# Designing a minibinder for the lambda side tail fibre

How does a small helical protein grip a surface made mostly of β-strands, where leucine and valine sit among glycines, polar side chains and charges? It has to cover the greasy patches without leaving buried polar groups short of partners. That is the problem posed by this site on repeat 2 of Stf, the side tail fibre protein of bacteriophage lambda.

Target sequence: MANTFVKIQTVTVGSGGAATIDFTSIPQTYTDLKIVVSARTNRASQVSDFLSITFNGSTTNRSGRELYGTGTSVGSGTVAILGGGLIVGSTATASVFGSTEIYIPNYTSANNKSLSVDSVSENNGSEAYQDLLANLWANTAAITSISIFSNNSASFVQYTTATLYGIKSS

Starting 69-residue minibinder: SSWEELMDEFFSEEMLDLFKKFIKLRAKKKKKKKGGEDGDDEDDEELIKIKKKLKEKFRKLMKKLQKAQ

A model of the two together, with the target as the first chain:
């Protein structure tokens, strides 16, 4: 079995910032999608920001569970969205970006969509974050668009990037 | 539902304890860097092994979720 990773699109946020990162008209020719994100938001007075993901503009039928670590503390919980992980906000160390990887298997199938998210953010202080999420979008529609945005309504800052890959298994 | 069963299995106390180990080792490595010491090679290797184990367990969950969908 050979997997082929094909870069579909990279979005880079310009100097004016952006409220969302959007991938539209996603090709329906792959088996899985992967998104690699390097992000910072302008969320006021916070070292972190939590991302939300929507498929096809839908904000319903979203749920997830997470394991997270903040410095030396750990926790787990449920989320009522498709969680995109913890990245950095405005008070994190200057020029630091958090990363998140989003994996969406079988995005064209007529089954409900499960996805995994692995995010890491580092600052030079005591709060380094690791967040692992398993999300469910209880909808059988093929995914044709994806939006990523701050669950706290902050904007992504310049140099935030997101790259969408298609994964084809022959 | 098989989704809820798989999530309960994955987010078990055992998995949380493994994640705690990872976070504590990561914090230990961070303190050594702040103290001006070079990283401990055995701590680096253990951190890498635990991260791989976490990722493998997560990948297996996703595989099971795919089959259940």
């Amino acid at each position: 079995m050979a997997n082929t990773f094909v870069k579909i699109q990279t979005v880079t946020v310009g100097s004016g910032g952006a409220a969302t990162i959007d991938f539209t008209s996603i090709p329906q020719t792959y088996t899985d999608l992967k998104i690699v994100v390097s992000a910072r938001t302008n969320r006021a007075s916070q070292v972190s920001d939590f991302l939300s993901i929507t498929f096809n503009g839908s904000t319903t039928n979203r749920s997830g569970r997470e394991l997270y670590g903040t410095g030396t503390s750990v926790g787990s919980g449920t989320v009522a969205i498709l969680g995109g992980g913890l990245i950095v906000g405005s008070t994190a160390t200057a020029s630091v970006f958090g990363s998140t990887e989003i994996y969406i298997p079988n995005y064209t199938s007529a089954n409900n969509k499960s996805l995994s998210v692995d995010s890491v953010s580092e600052n030079n202080g005591s709060e380094a974050y690791q967040d692992l999420l398993a999300n469910l979008w209880a909808n059988t529609a093929a995914i044709t668009s994806i939006s990523i945005f701050s669950n706290n309504s902050a904007s992504f800052v310049q140099y935030t990037t997101a790259t969408l890959y298609g994964i084809k298994s022959s | 539902s098989s989704w809820e069963e798989l999530m309960d299995e994955f987010f078990s106390e055992e998995m949380l304890d493994l994640f705690k180990k990872f976070i504590k080792l990561r914090a230990k490595k961070k303190k050594k860097k702040k103290g001006g010491e070079d990283g401990d090679d055995e701590d680096d290797e253990e951190l890498i092994k635990i991260k791989k184990k976490l990722k493998e367990k997560f990948r297996k969950l996703m595989k099971k979720l795919q089959k259940a969908q």

All structures and outcomes here come from computation, and none has been measured in an experiment. Each variant is made from the working design, meaning the best one so far, and is compared with it. Substitutions are always in the binder.

## R26→E

Problem: Does the binder bind the target better with R26→E?

Solution: No, it is predicted to bind worse. In binder helix 2, R26 rests against target A128 and hydrogen-bonds to its backbone. With glutamate, no reliable binding position emerges, perhaps because this shorter, negative side chain cannot donate that bond.

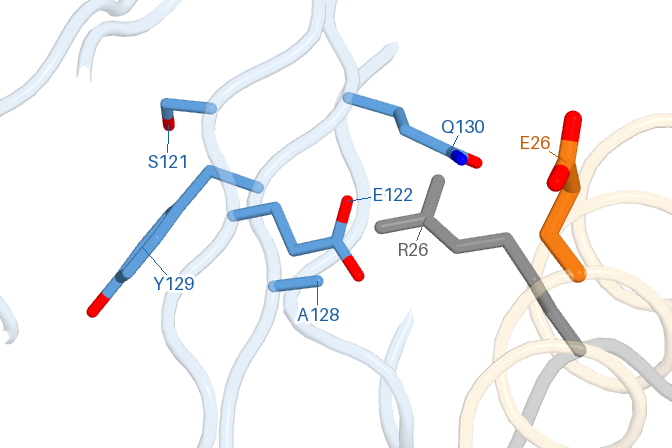
R26→E, with the old side chain gray, the new one orange, and target residues including E122 and A128 blue. In every panel, a dashed line is a polar contact in that particular model; some don't hold up in repeat predictions, and the text doesn't count them.

## F19→V

Problem: What does F19→V mean for binding?

Solution: Reduced binding is predicted. F19, also in helix 2, lies across target L67, Y68, G69, V74, Q130 and L132. The valine variant cannot be placed with confidence. Valine is hydrophobic too, but probably too short to span this patch.

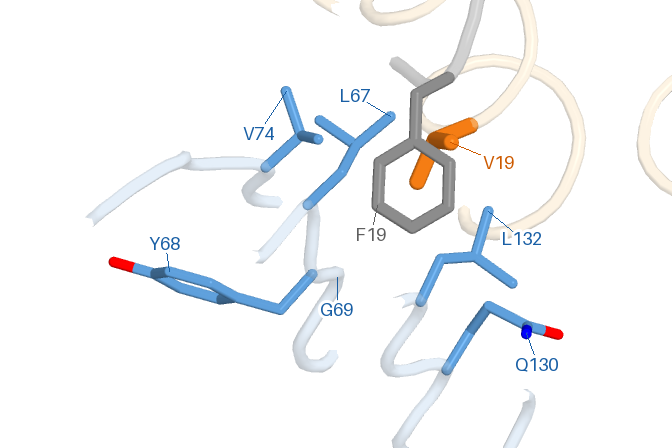
F19→V with target L67, Y68, G69, V74, Q130 and L132.

## K20→R

Problem: Is K20→R tolerated without loss of affinity?

Solution: Yes, with predicted affinity about the same. At this helix 2 position, arginine keeps lysine's positive charge and its contact with target V74. Elsewhere, binder F10 picks up target L67 and L132, binder F11 reaches target S76, and binder F19 loses target L132. The rearrangement brings no clear gain, so lysine stays.

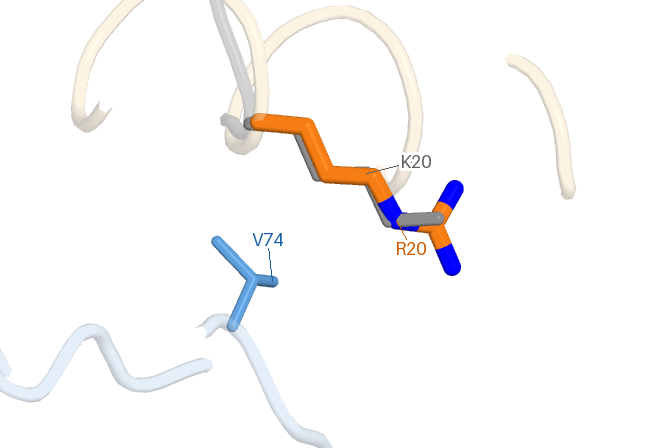
K20→R beside target V74.

## F19→M

Problem: Does F19→M improve binding?

Solution: No, modelled binding is neither better nor worse. Long, flexible and nonpolar, methionine reaches all of phenylalanine's target partners except L132, which may explain why it can stand in. Among other shifts, binder I23 trades target T72 for G71, and binder M62 loses target S114. The working design keeps F19.

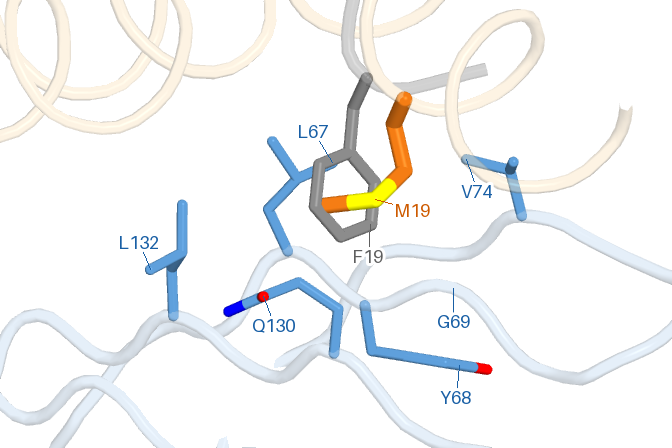
F19→M with target residues including L67, V74 and L132.

## R26→N

Problem: Would R26→N make a stronger or a weaker candidate?

Solution: Weaker, the prediction suggests, and the complex becomes uncertain. Asparagine can donate hydrogen bonds, but it is uncharged and probably lacks the reach that takes arginine to the backbone of target A128.

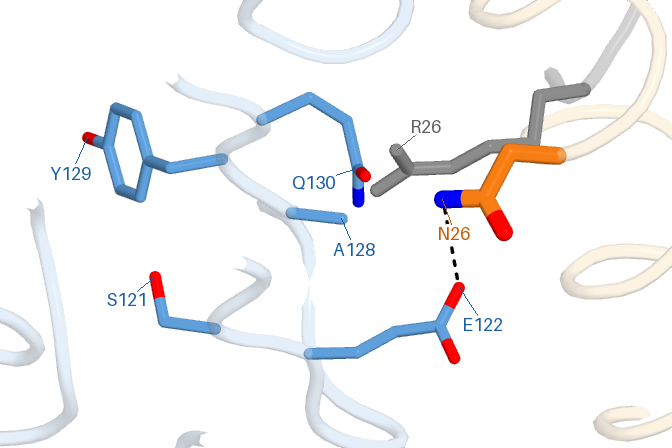
R26→N near target E122, A128 and Q130.

## K20→M

Problem: Up, down or flat: how does K20→M affect binding?

Solution: Down, as modelled. Methionine looks capable of replacing lysine's contact with target V74, yet no dependable arrangement is found. That contact alone does not explain the result, and the lost charge may matter.

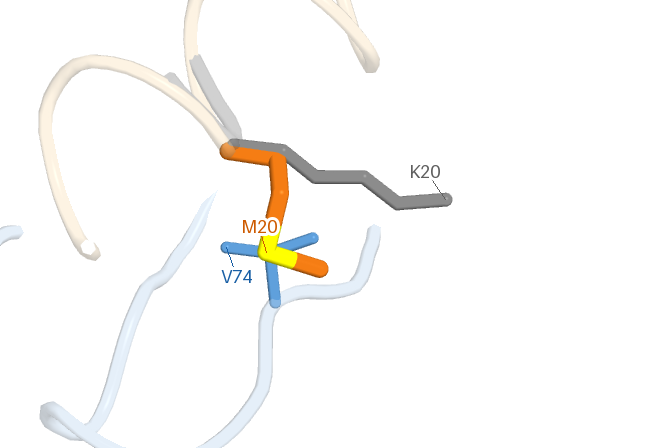
K20→M beside target V74.

## F19→Y

Problem: Does the binder do better with F19→Y?

Solution: No, predicted binding is worse. Tyrosine adds only a hydroxyl to the ring that covers target L67, V74 and their neighbours, but the binder no longer docks convincingly. The patch may lack either room or a hydrogen-bond partner for that group.

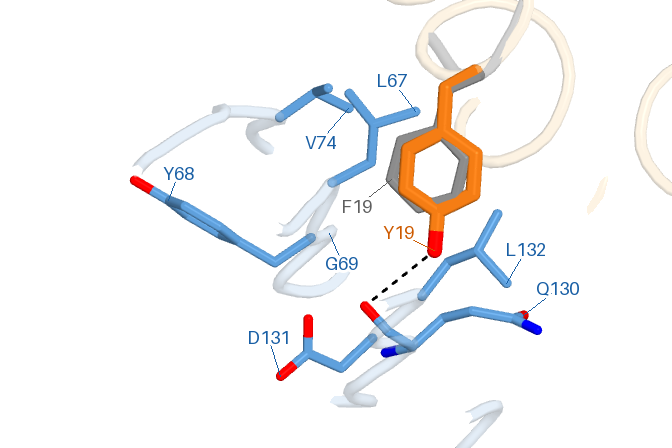
F19→Y with target residues including L67, Q130, D131 and L132.

## R26→Y

Problem: What is the consequence of R26→Y for binding?

Solution: Binding is expected to fall, and there is no trustworthy structure to inspect. A rigid, neutral ring seems no better than glutamate or asparagine at replacing arginine's long, charged reach to target A128.

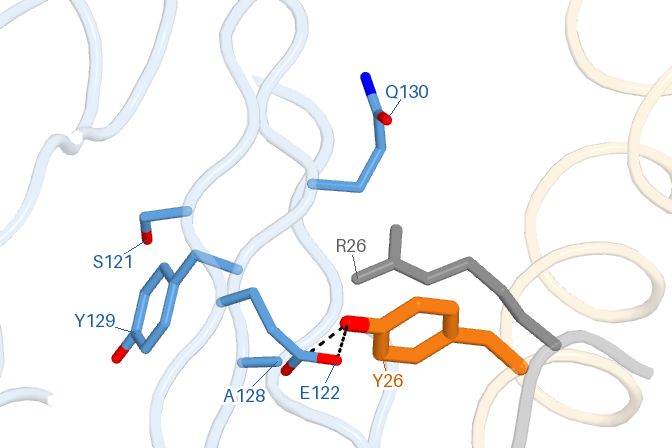
R26→Y near target E122, A128 and Y129.

## K20→F

Problem: Is K20→F tolerated without loss of affinity?

Solution: No, predicted affinity is lost. A ring might seem a good partner for target V74, but the binder's placement becomes doubtful. With arginine tolerated and both hydrophobic replacements disfavored, this position appears to prefer a positive charge.

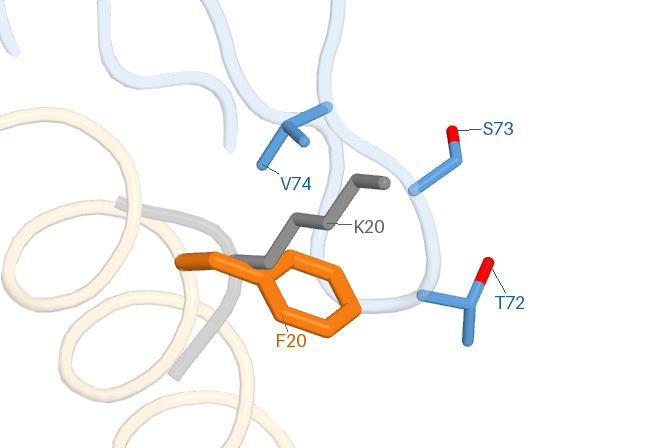
K20→F with target T72, S73 and V74.

## M7→Y

Problem: Is M7→Y an improvement?

Solution: Yes, a large predicted improvement. In helix 1, methionine lies against target R65 and A134. Tyrosine keeps both contacts and extends to target S63 and G64. It also hydrogen-bonds to the S63 side chain and to the target backbone at S63 and L136. The likely benefit is a broad ring tipped with a hydroxyl that finds polar partners.

Farther away, binder L54 meets target L132, and binder K55 adds a salt bridge to target E101. Binder K30 loses its hydrogen bonds to the target backbone, and binder Q69 leaves target N112. Y7 joins the working design.

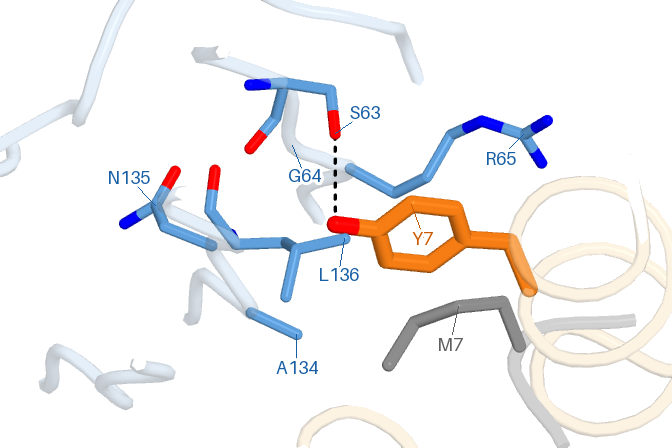
M7→Y with target S63, G64, R65, A134, N135 and L136.

## L61→F

Problem: Is the L61→F variant a stronger or a weaker candidate?

Solution: Much weaker, by prediction. In helix 3, L61 only grazes target A134, and phenylalanine makes fuller contact. However, binder Y7 loses its hydrogen bonds to target S63 and its contact with G64. The extra bulk may disturb the fit of Y7, and new bonds from binder Y7 and K30 to the target backbone apparently do not compensate.

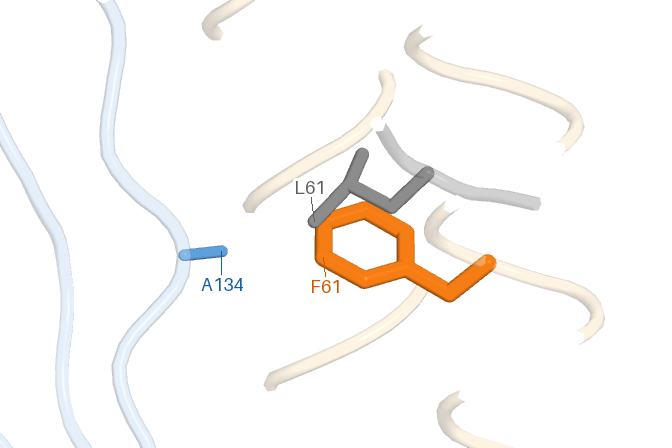
L61→F beside target A134.

## F19→Y alongside Y7

Problem: With Y7 in place, does F19→Y send binding up or down, or leave it flat?

Solution: Far down, as computed. Phenylalanine still covers the patch around target L67 and V74, and tyrosine again leaves the complex unresolved. A hydroxyl's value seems to depend on the partners around it.

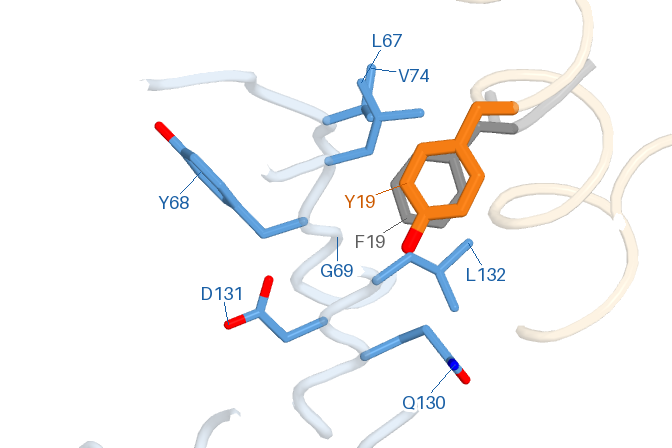
F19→Y in the Y7 design, with target residues including L67, V74 and Q130.

## F11→K

Problem: Does the binder bind better with F11→K?

Solution: No, it is predicted to be far worse. From the loop after helix 1, F11 contacts target R65, E66, L67 and A134, whereas lysine merely brushes target S76. Binder F10 takes up contacts with target R65 and L67, but binder Y7 loses its hydrogen bonds to target S63. The F11 ring probably both covers this strand and helps position Y7.

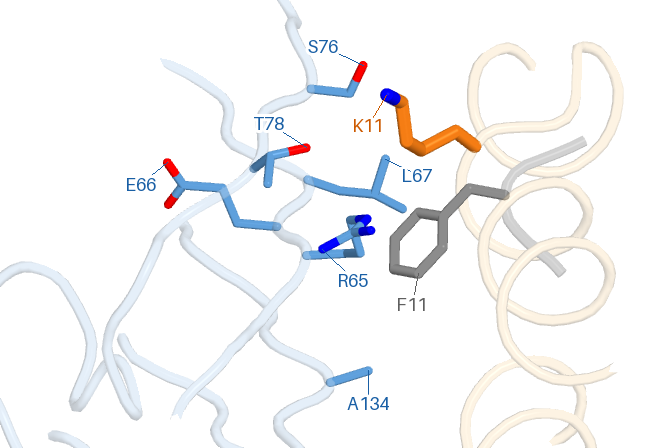
F11→K with target residues including R65, E66, L67 and S76.

## L65→K

Problem: What does L65→K do to binding?

Solution: Predicted binding is greatly reduced. L65, late in helix 3, sits against target S114, and the lysine variant yields no credible complex. Placing a charge here may be costly, though that modest contact hardly explains so large a drop.

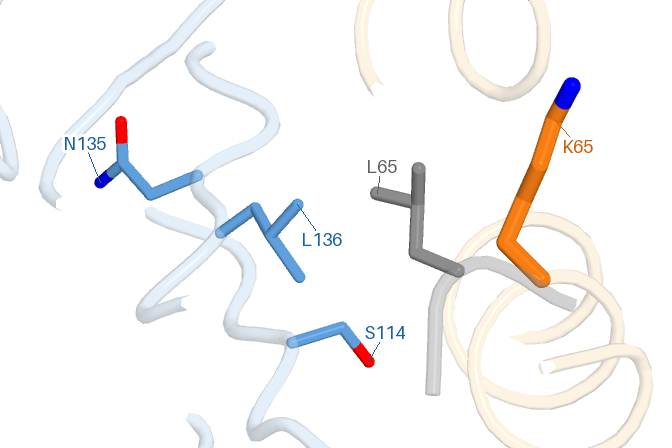
L65→K near target S114, N135 and L136.

## M62→V

Problem: Is M62→V tolerated without loss of affinity?

Solution: Yes, and predicted affinity even improves. In helix 3, methionine contacts target S114, L115, S116 and A134. Valine keeps the backbone hydrogen bond to S114 and nestles against the others, while adding target P105.

Its compact shape may let the helix settle closer: binder L61 now meets target A134, and binder K63 meets target Y103 and P105. Binder F11 and M15 give up target A134 and L67, respectively. V62 is carried forward.

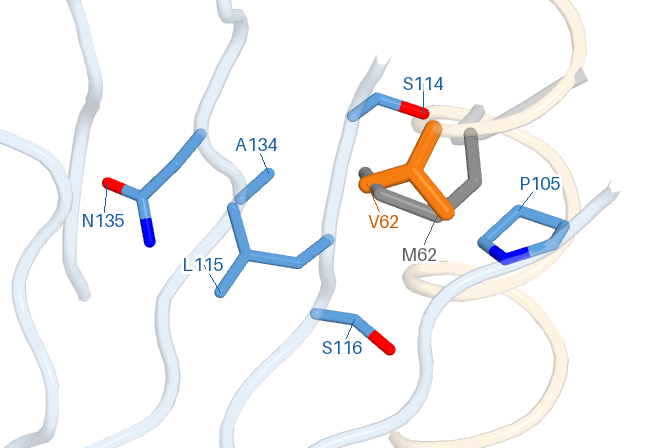
M62→V with target residues including P105, S114, L115 and S116.

## A27→Y

Problem: Does A27→Y improve binding?

Solution: No, predicted binding is about the same. In helix 2, alanine scarcely reaches target T72, while tyrosine lies against both G71 and T72. Extra contact with this target loop seems to add little, so A27 stays.

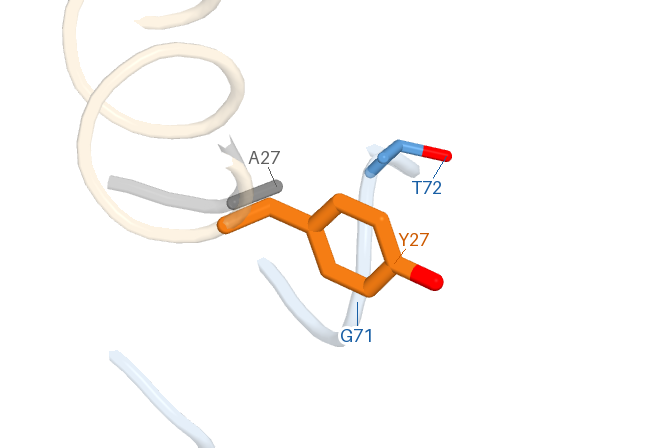
A27→Y beside target G71 and T72.

## The design with M7→Y and M62→V

The best design carries M7→Y and M62→V. It is predicted to bind far better than the starting design, and its interface is modelled with confidence.

Final sequence: SSWEELYDEFFSEEMLDLFKKFIKLRAKKKKKKKGGEDGDDEDDEELIKIKKKLKEKFRKLVKKLQKAQ

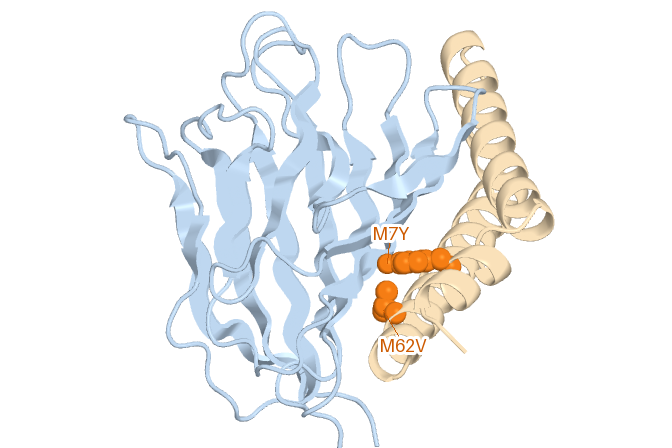
The final complex, with the target pale blue, the binder pale orange, and the substituted Y7 and V62 side chains as orange spheres.

## What this target wants

The predictions favor nonpolar cover around target L67, supplied by phenylalanine at binder position 11 and phenylalanine or methionine at 19. Binder I23 and F58 extend that cover, though neither was varied. Position 7 does better with tyrosine, whose hydroxyl finds partners at target S63 and L136, and position 62 with compact valine.

Around this core, the models favor arginine at binder position 26 and lysine or arginine at 20. The final model also has untested salt bridges, from binder D8 to target R65 and from binder K30, K51 and K55 to acidic target residues.

The predictions argue against valine or tyrosine at binder position 19, removing the positive charge at 20 or 26, lysine at 11 or 65, and phenylalanine at 61. They favor side chains that match the local shape and polarity, since added contact alone does not reliably help.